# Editing a minibinder against a plant glutaredoxin domain

The target is a glutaredoxin domain-containing protein from the Pentapetalae, a group of flowering plants. Its site is mostly helical, with adjoining loops, and faces two helices of a 77-residue binder.

Target sequence: MDLITSMVAERPVVIFSKSTCCLSHSMTTLIRSFGANPTIYELDEMTNGQPIESALLQMGCQPSVPAVFIGQKFIGGSKRVMSLHLRNELVPLLINARAIWI

Starting binder: EEEDEEERAKRAEIAERAFRTMAIFAATFIRLISRRGKSPEERRKAFERFFREFREVVKEEGEVADEIFDAFMRMIQ

A model of the two together, with the target as the first chain:
């Protein structure tokens, strides 16, 4: 079982973060502003954080955080999420994953 | 030329979203950094990645994006 796959299973939105990363927390705030309740993994506060970070890096997420998953699909880091938001494409992804209610 | 109003409105909508996004990120960064008592140098470093990435995204959305970025840079100096 892929470690990341198990961590995002059955969770509409997952954000991998670090408590020291202001950009990850800004991303969390942005997503919450639409009414979503993301599951947050603060990797620097987890005993198994290093294997998780290594897996994110292997997926091509560099820097490793923030890493945003919507509907169990890797959406991308901060740049990609910002781009989706500016194009009005972020909220539809959240709705489709049932991360936010009507 | 006939489509200038529609294109102008579309760019204005993108610019408004970019400004609001910038405001959210800036407010979040300031709140987090202020609570941690960071030095001016540490504050600049924390914003560095955000500004680099945001500028790239905003530039991809056209010339209006450059205007917003310049206004924000003046605000934080």

All structures and binding effects here are computed, and none has been measured. Each mutant is made from, and compared with, the best design so far, called the template. Edits are always in the binder, and the target's residues are marked as such.

## T28S

Problem: Is T28S predicted to hurt binding?

Solution: Yes, predicted binding suffers. Thr28, in the binder's first helix, rests against target Ser26. Serine lacks its methyl group, which may matter here, but the mutant has no reliable pose to inspect. The template stays.

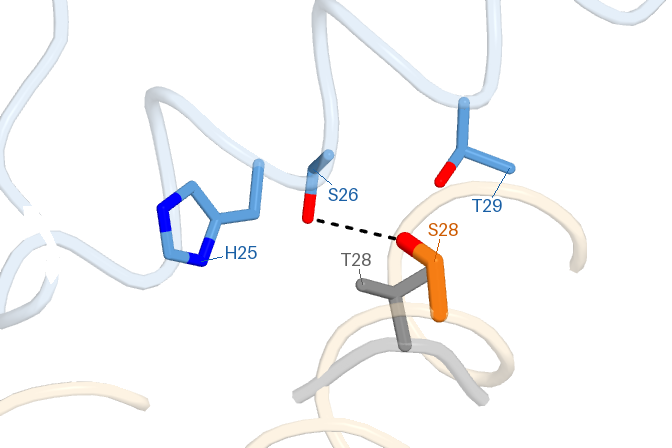
T28S near target His25, Ser26 and Thr29, with the old side chain gray, the new one orange and target residues blue. These views use one predicted model apiece and draw its polar contacts as dashes; the discussion ignores those that don't recur across predictions.

## L32F + E61D

Problem: Classify the predicted effect of L32F + E61D on binding as increased, decreased or unchanged.

Solution: Decreased, so neither edit is kept. Leu32 lies against target Cys22 and His25, while Glu61, in the second helix, grazes target Arg87. The mutant cannot be placed confidently, and the blame cannot be divided.

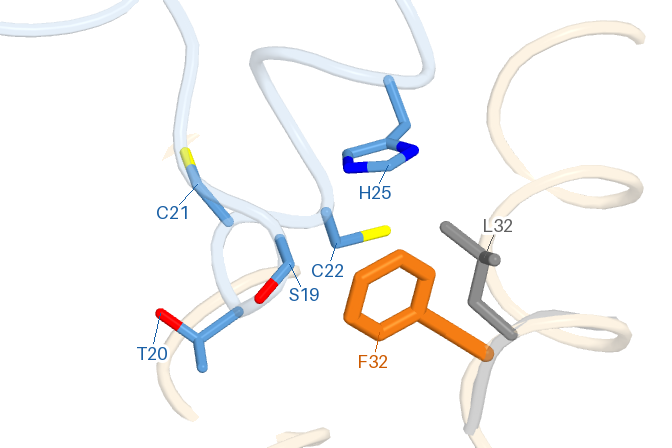
L32F beside target Thr20, Cys21, Cys22 and His25.

## V57T + E60M

Problem: What happens to predicted binding with V57T + E60M?

Solution: It weakens, and the pair is dropped. Val57 sits among target Lys79, Met82, Ser83 and Leu86, whereas Glu60 has no lasting contact. A hydroxyl may be unwelcome in valine's largely greasy surroundings, but the pose is uncertain and either edit could be responsible.

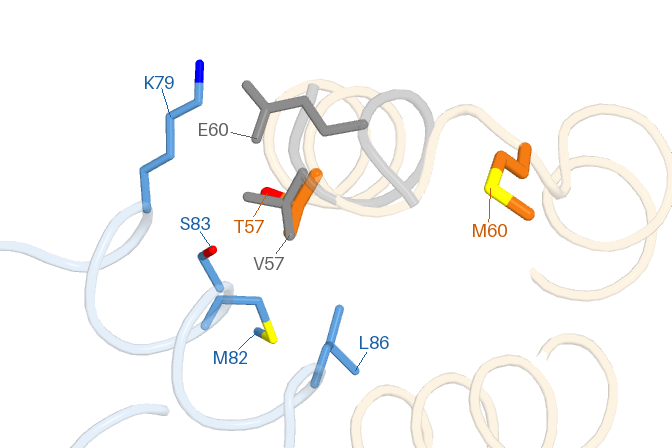
V57T + E60M with target Lys79, Met82, Ser83 and Leu86.

## L32I + E56A

Problem: Where does L32I + E56A land relative to the template?

Solution: Below it in the predictions, so it is set aside. Isoleucine reshapes the side chain facing target Cys22 and His25, and alanine cannot make Glu56's salt bridge to target Lys79. Either could cost something, and no dependable pose emerges.

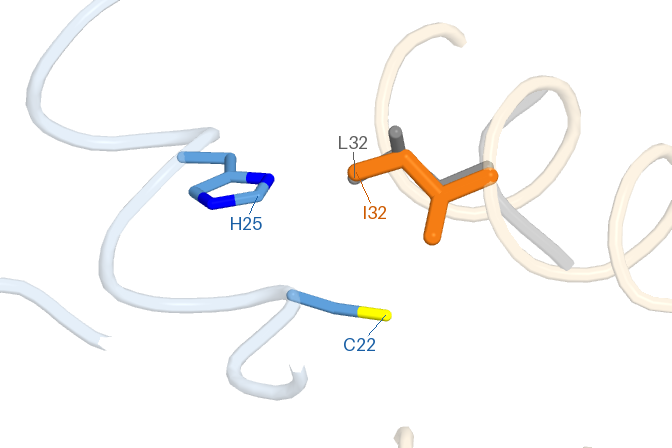
L32I beside target Cys22 and His25.

## E53Q

Problem: Is E53Q predicted to be the better binder?

Solution: No, it is predicted worse and is discarded. Glu53 hydrogen-bonds to target Ser78 and leans on target Lys79. Losing a negative charge beside that lysine is a plausible cause, though the mutant's placement is unresolved.

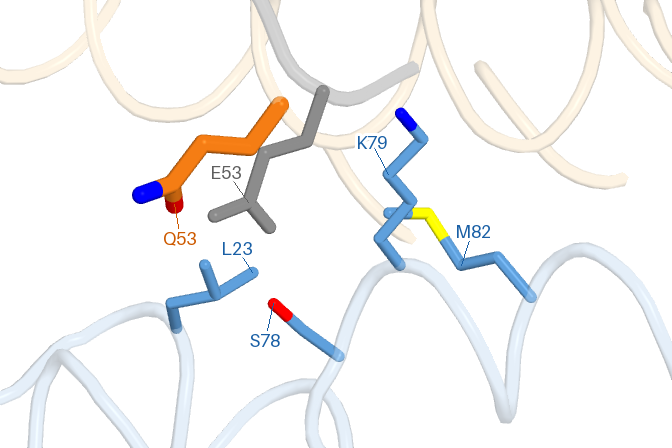
E53Q laid onto the template's pose, near target Ser78, Lys79 and Met82.

## F25Y

Problem: Should we expect F25Y to hurt binding?

Solution: Yes, expected binding suffers, and Phe25 stays. Its ring nestles among target Ser26, Met27, Leu30 and Met82. This mostly nonpolar patch may have no room or partner for tyrosine's hydroxyl, although no trustworthy pose confirms that.

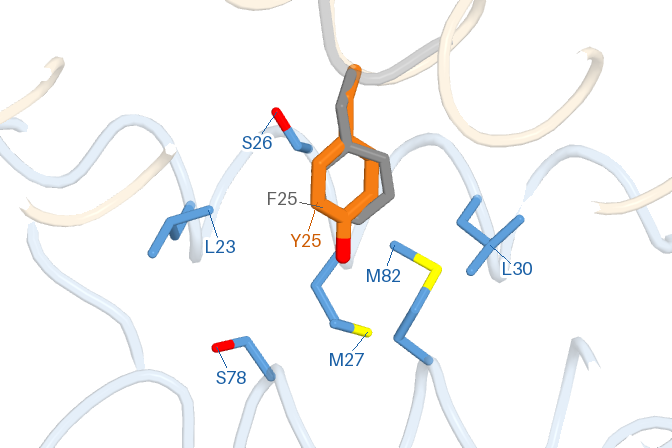
F25Y among target Ser26, Met27, Leu30 and Met82.

## L32F + V57L

Problem: Is predicted binding increased, decreased or unchanged by L32F + V57L?

Solution: Increased, and this mutant becomes the template. Phe32 keeps leucine's contacts and extends to target Thr20 and Cys21. Leu57 holds target Lys79 and Met82, exchanging target Ser83 and Leu86 for Ser78.

Elsewhere, binder Thr21, Ile24 and Thr28 reach target Met82, Thr29 and His25 respectively, while binder Arg49 lets go, suggesting a shifted fit. L32F fared worse alongside E61D, so its companion seems to matter, and neither edit earns sole credit.

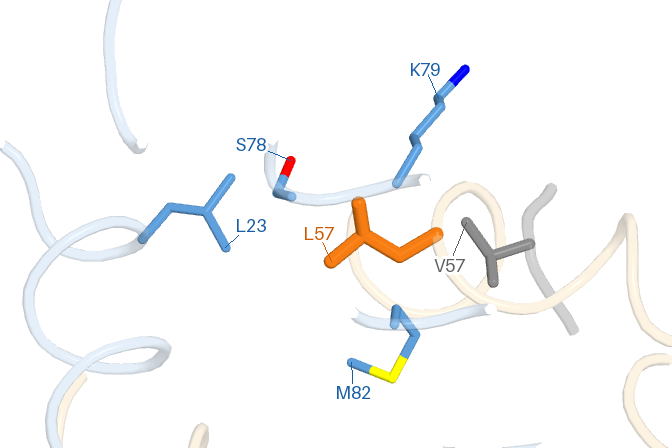
V57L near target Ser78, Lys79 and Met82, with the old binder laid onto the new pose.

## T28W

Problem: What does T28W do to predicted binding?

Solution: It weakens it, so the template stands. Trp28 retains target His25 but trades target Ser26 for Cys22. Binder Ile24, Phe25 and Phe32 lose their respective contacts with target Thr29, Leu23 and Thr20, suggesting that the bulky ring displaces its neighbors.

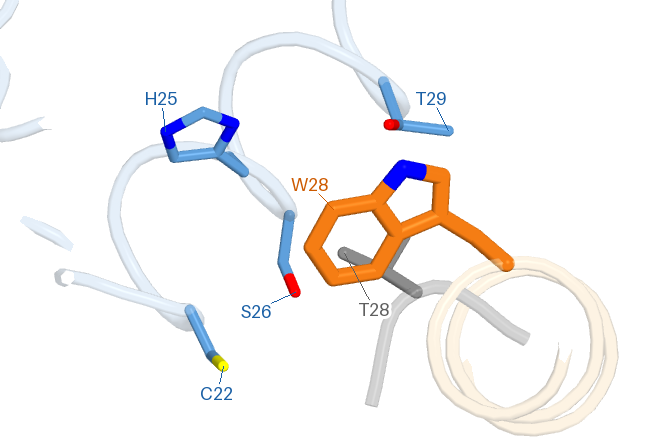
T28W with target Cys22, His25, Ser26 and Thr29.

## V58M + E61L

Problem: Where do the predictions place V58M + E61L against the template?

Solution: Below it, and both edits are dropped. Val58 touches target Met82 and Leu86, but methionine finds no stable partner. Leu61 only brushes target Leu86, giving up glutamate's hydrogen bond to target Ser83 and salt bridge to target Arg87. Both losses may contribute.

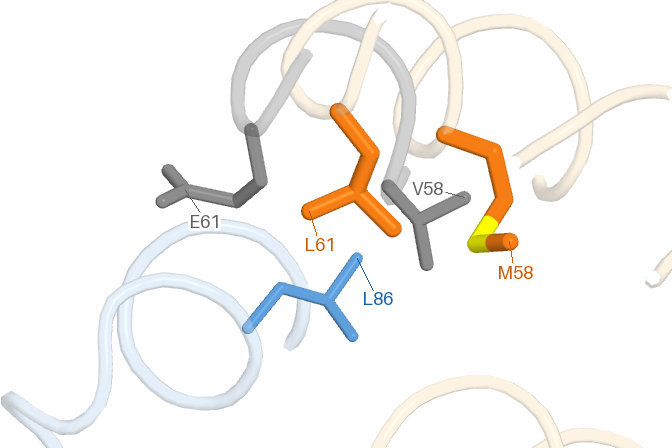
V58M + E61L near target Leu86, with the old binder laid onto the new pose.

## F25M + F54Y

Problem: Is F25M + F54Y predicted to bind better?

Solution: No, far worse, and it is rejected. Phe25 now contacts target Leu23, Ser26, Met27 and Met82, while Phe54 just skims that methionine. Losing the well-seated ring is the likelier cause, but the edits are not separated and the pose is unreliable.

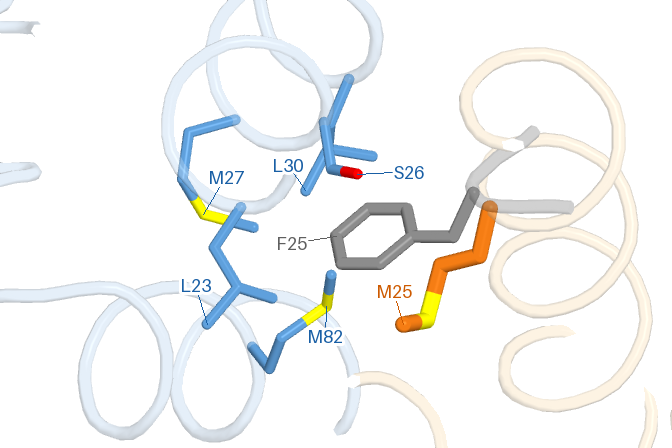
F25M among target Leu23, Ser26, Met27 and Met82.

## T28S + E61D

Problem: Does T28S + E61D hurt binding in the model?

Solution: Yes, modelled binding suffers, so the template is unchanged. Ser28 keeps target Ser26 and gains a hydrogen bond to target Thr29, but leaves target His25. The shorter Asp61 preserves the salt bridge to target Arg87 while losing target Ser83 and Leu86. The losses may outweigh the new bond.

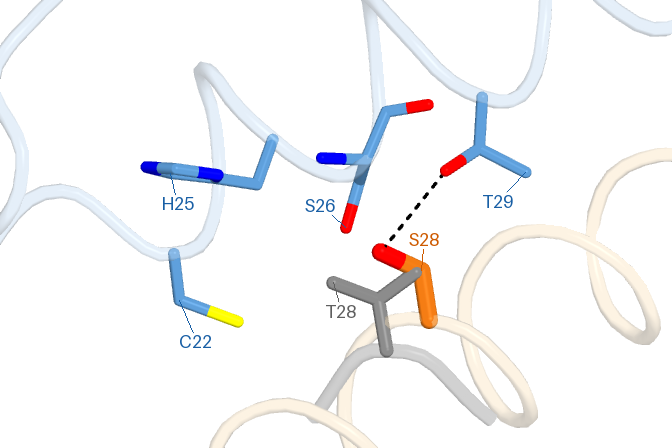
T28S with target His25, Ser26 and Thr29.

## F25W

Problem: Classify predicted binding with F25W as increased, decreased or unchanged.

Solution: Greatly decreased, and Phe25 remains. No credible pose is found for tryptophan. Taken with the tyrosine and methionine results, this suggests that the patch around target Met27 and Met82 suits phenylalanine's particular size and shape.

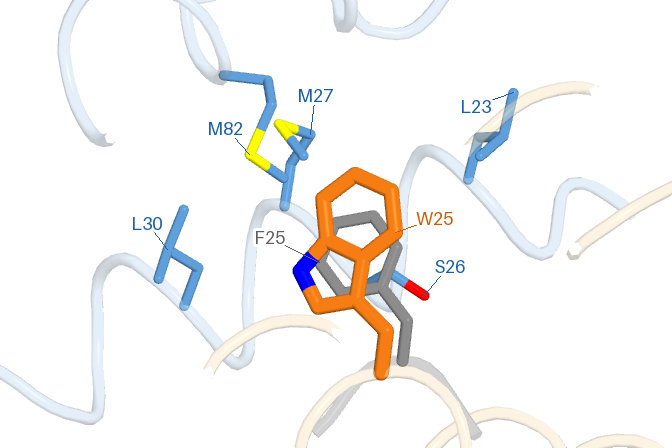
F25W among target Leu23, Ser26, Met27 and Met82.

## V58A

Problem: What is expected to happen to binding with V58A?

Solution: It gets much weaker in the prediction, so Val58 stays. Alanine is probably too short to cover target Met82 and Leu86, though its pose is unsettled. Since the longer methionine also lost these contacts, compact branching may fit best.

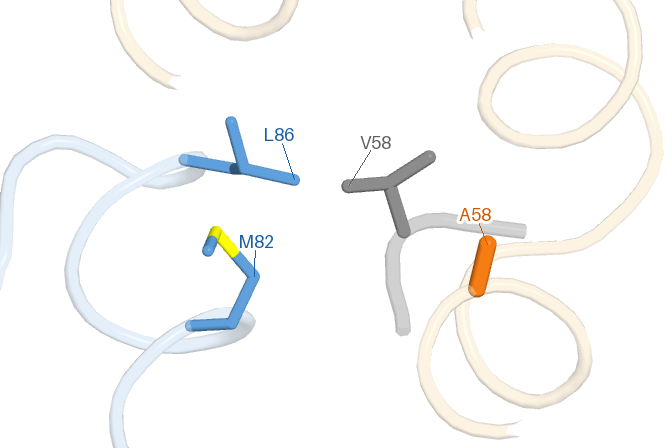
V58A beside target Met82 and Leu86.

## I24M + F29L + E61D

Problem: Where does I24M + F29L + E61D land relative to the template?

Solution: Above it in the predictions, and all three edits carry forward. Met24 extends isoleucine's reach from target Thr29 to Leu30, and Leu29 keeps phenylalanine's contact with target Cys22. Asp61 again retains only the bridge to target Arg87. Because E61D also appeared in losing mutants, the first-helix edits are the likelier help, though none is isolated.

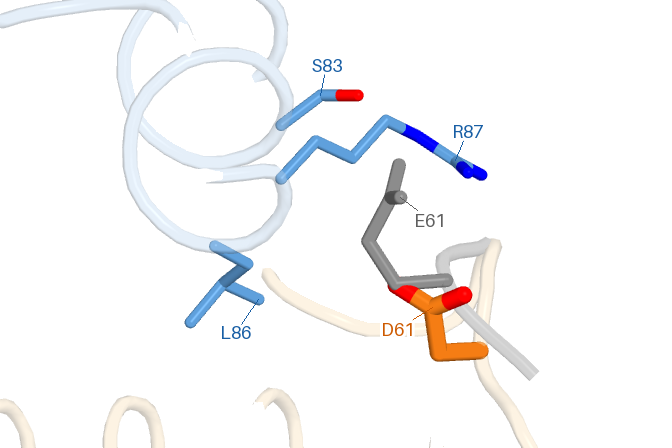
E61D with target Ser83, Leu86 and Arg87.

## A18L + I33F

Problem: Is A18L + I33F the better predicted binder?

Solution: Yes, and it becomes the template. Leu18 offers target Leu86 more nonpolar surface than alanine, and Phe33 reaches target Cys22, where isoleucine had no regular contact. Either may help.

Binder Met24 gains target Ser33, Phe25 trades target Leu23 for Leu30, and Thr28 hydrogen-bonds to target Thr29. Binder Val58 slips off target Leu86.

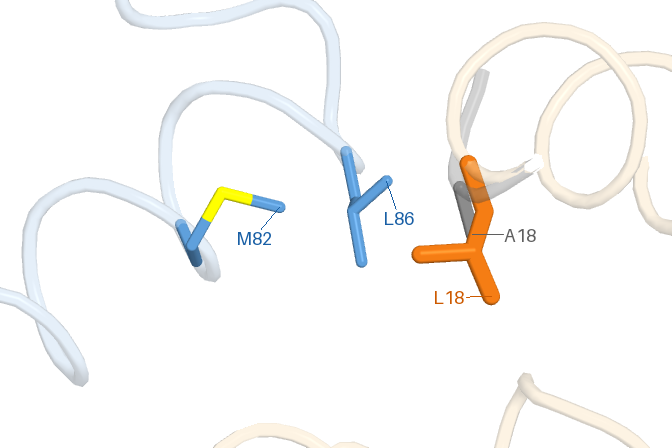
A18L near target Met82 and Leu86.

## F32W + F54W

Problem: Is F32W + F54W expected to harm binding?

Solution: Yes, predicted binding suffers badly, and neither edit is kept. Trp32 retains target Thr20, Cys22 and His25 but loses Cys21. Trp54 spreads from target Met82 to Leu23, Met27 and Ser78, while binder Phe25 loses target Met27 and binder Thr28 loses target His25. The larger rings may crowd out better contacts.

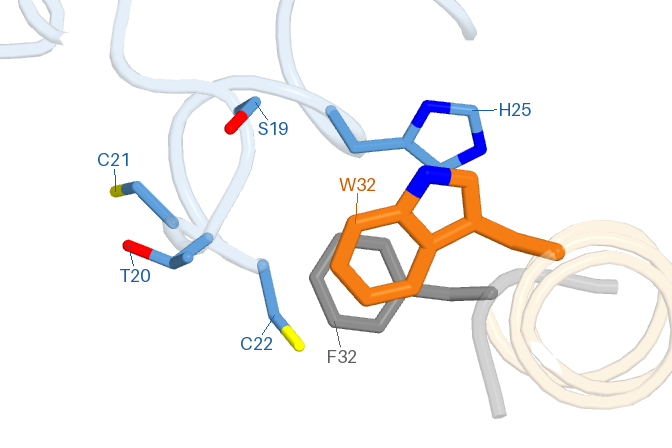
F32W beside target Thr20, Cys21, Cys22 and His25.

## T28S

Problem: On the current template, does T28S increase, decrease or leave unchanged the predicted binding?

Solution: It increases it, and Ser28 is adopted. Threonine rests on target His25 and hydrogen-bonds to target Thr29, whereas serine hydrogen-bonds to both. The same edit lost on earlier templates, so the intervening changes may have positioned its hydroxyl to serve both partners.

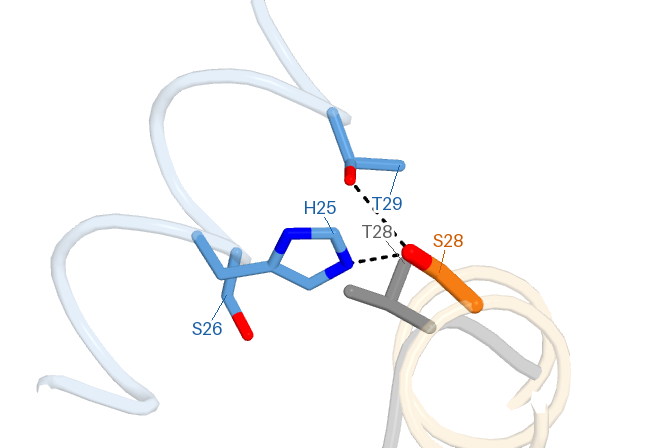
T28S with target His25, Ser26 and Thr29.

## L29I + F32Y

Problem: What happens to modelled binding with L29I + F32Y?

Solution: It weakens sharply, and the template stays. Ile29 touches target Cys22 as leucine does. Tyr32 keeps target Cys22 and His25, exchanging contact with target Thr20 for a hydrogen bond to the backbone of target Ser19. These modest changes do not explain so large a drop.

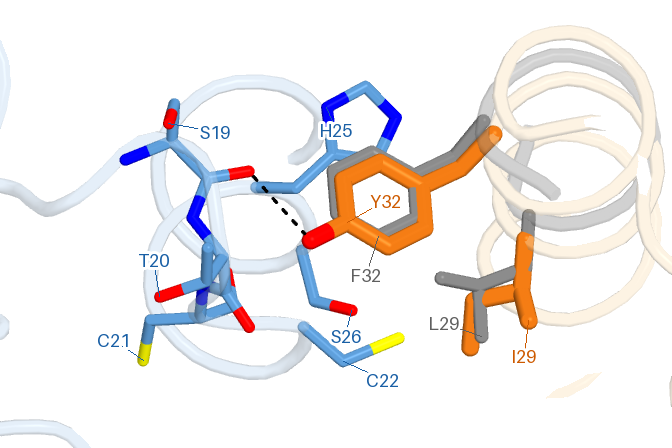
L29I + F32Y near target Ser19, Thr20, Cys22 and His25.

## F54M + G62V

Problem: Where is F54M + G62V predicted to land against the template?

Solution: Above it, and both edits are kept. Met54 preserves phenylalanine's contact with target Met82, and Val62, replacing a loop glycine with no settled contact, brushes target Leu86. Binder Val58 regains target Met82 and Leu86, and binder Phe50 reaches target Ser26, though Asp61 loses a hydrogen bond to target Ser83. The pair may help mainly by letting neighbors settle closer.

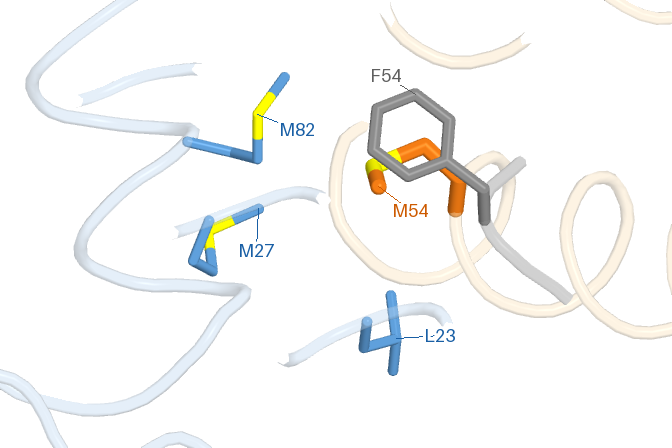
F54M with target Leu23, Met27 and Met82.

## What this target wants

The best design combines A18L + I24M + T28S + F29L + L32F + I33F + F54M + V57L + E61D + G62V. It is predicted to be far better than the start, with a confidently modelled interface.

Final binder: EEEDEEERAKRAEIAERLFRTMAMFAASLIRFFSRRGKSPEERRKAFERFFREMRELVKEDVEVADEIFDAFMRMIQ

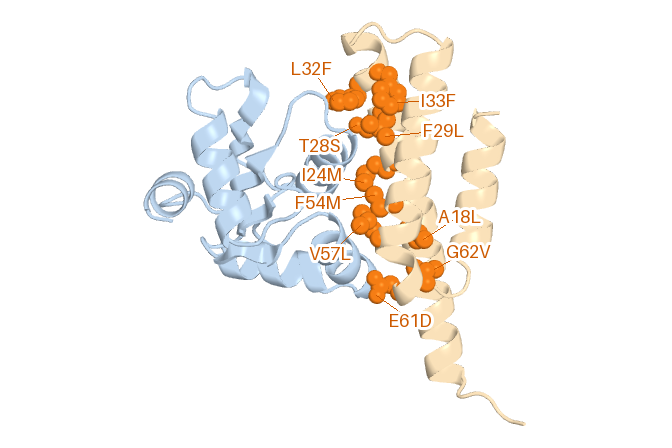
The final complex, with the target pale blue, the binder pale orange and side chains that differ from the start as orange spheres.

The predictions favor a closely fitted nonpolar center. Single edits point most clearly to binder Phe25, against target Met27, Leu30 and Met82, and to binder Val58, against target Met82 and Leu86. Around them, the favored design uses medium-sized nonpolar side chains at binder positions 18, 24, 29, 54 and 57. Binder Phe32 covers target Thr20 and His25, while Phe33 and Phe50 meet target Cys22. Most of these choices were tested only in combination.

Polar contacts border this center. Once its surroundings fit, binder position 28 favors a small hydroxyl for target His25 and Thr29. Binder Thr21 hydrogen-bonds to target His85, binder Arg17 and Arg36 to the backbones of target Leu86 and Ser19, and binder Glu60 pairs with target Lys79.

The predictions argue against replacing Phe25, shrinking Val58 or putting tryptophan at binder position 28, and on the starting design against neutralizing Glu53. Paired edits also cast doubt on tyrosine or tryptophan at binder positions 32 and 54. Here, a side chain that touches more of the target does not always improve predicted binding.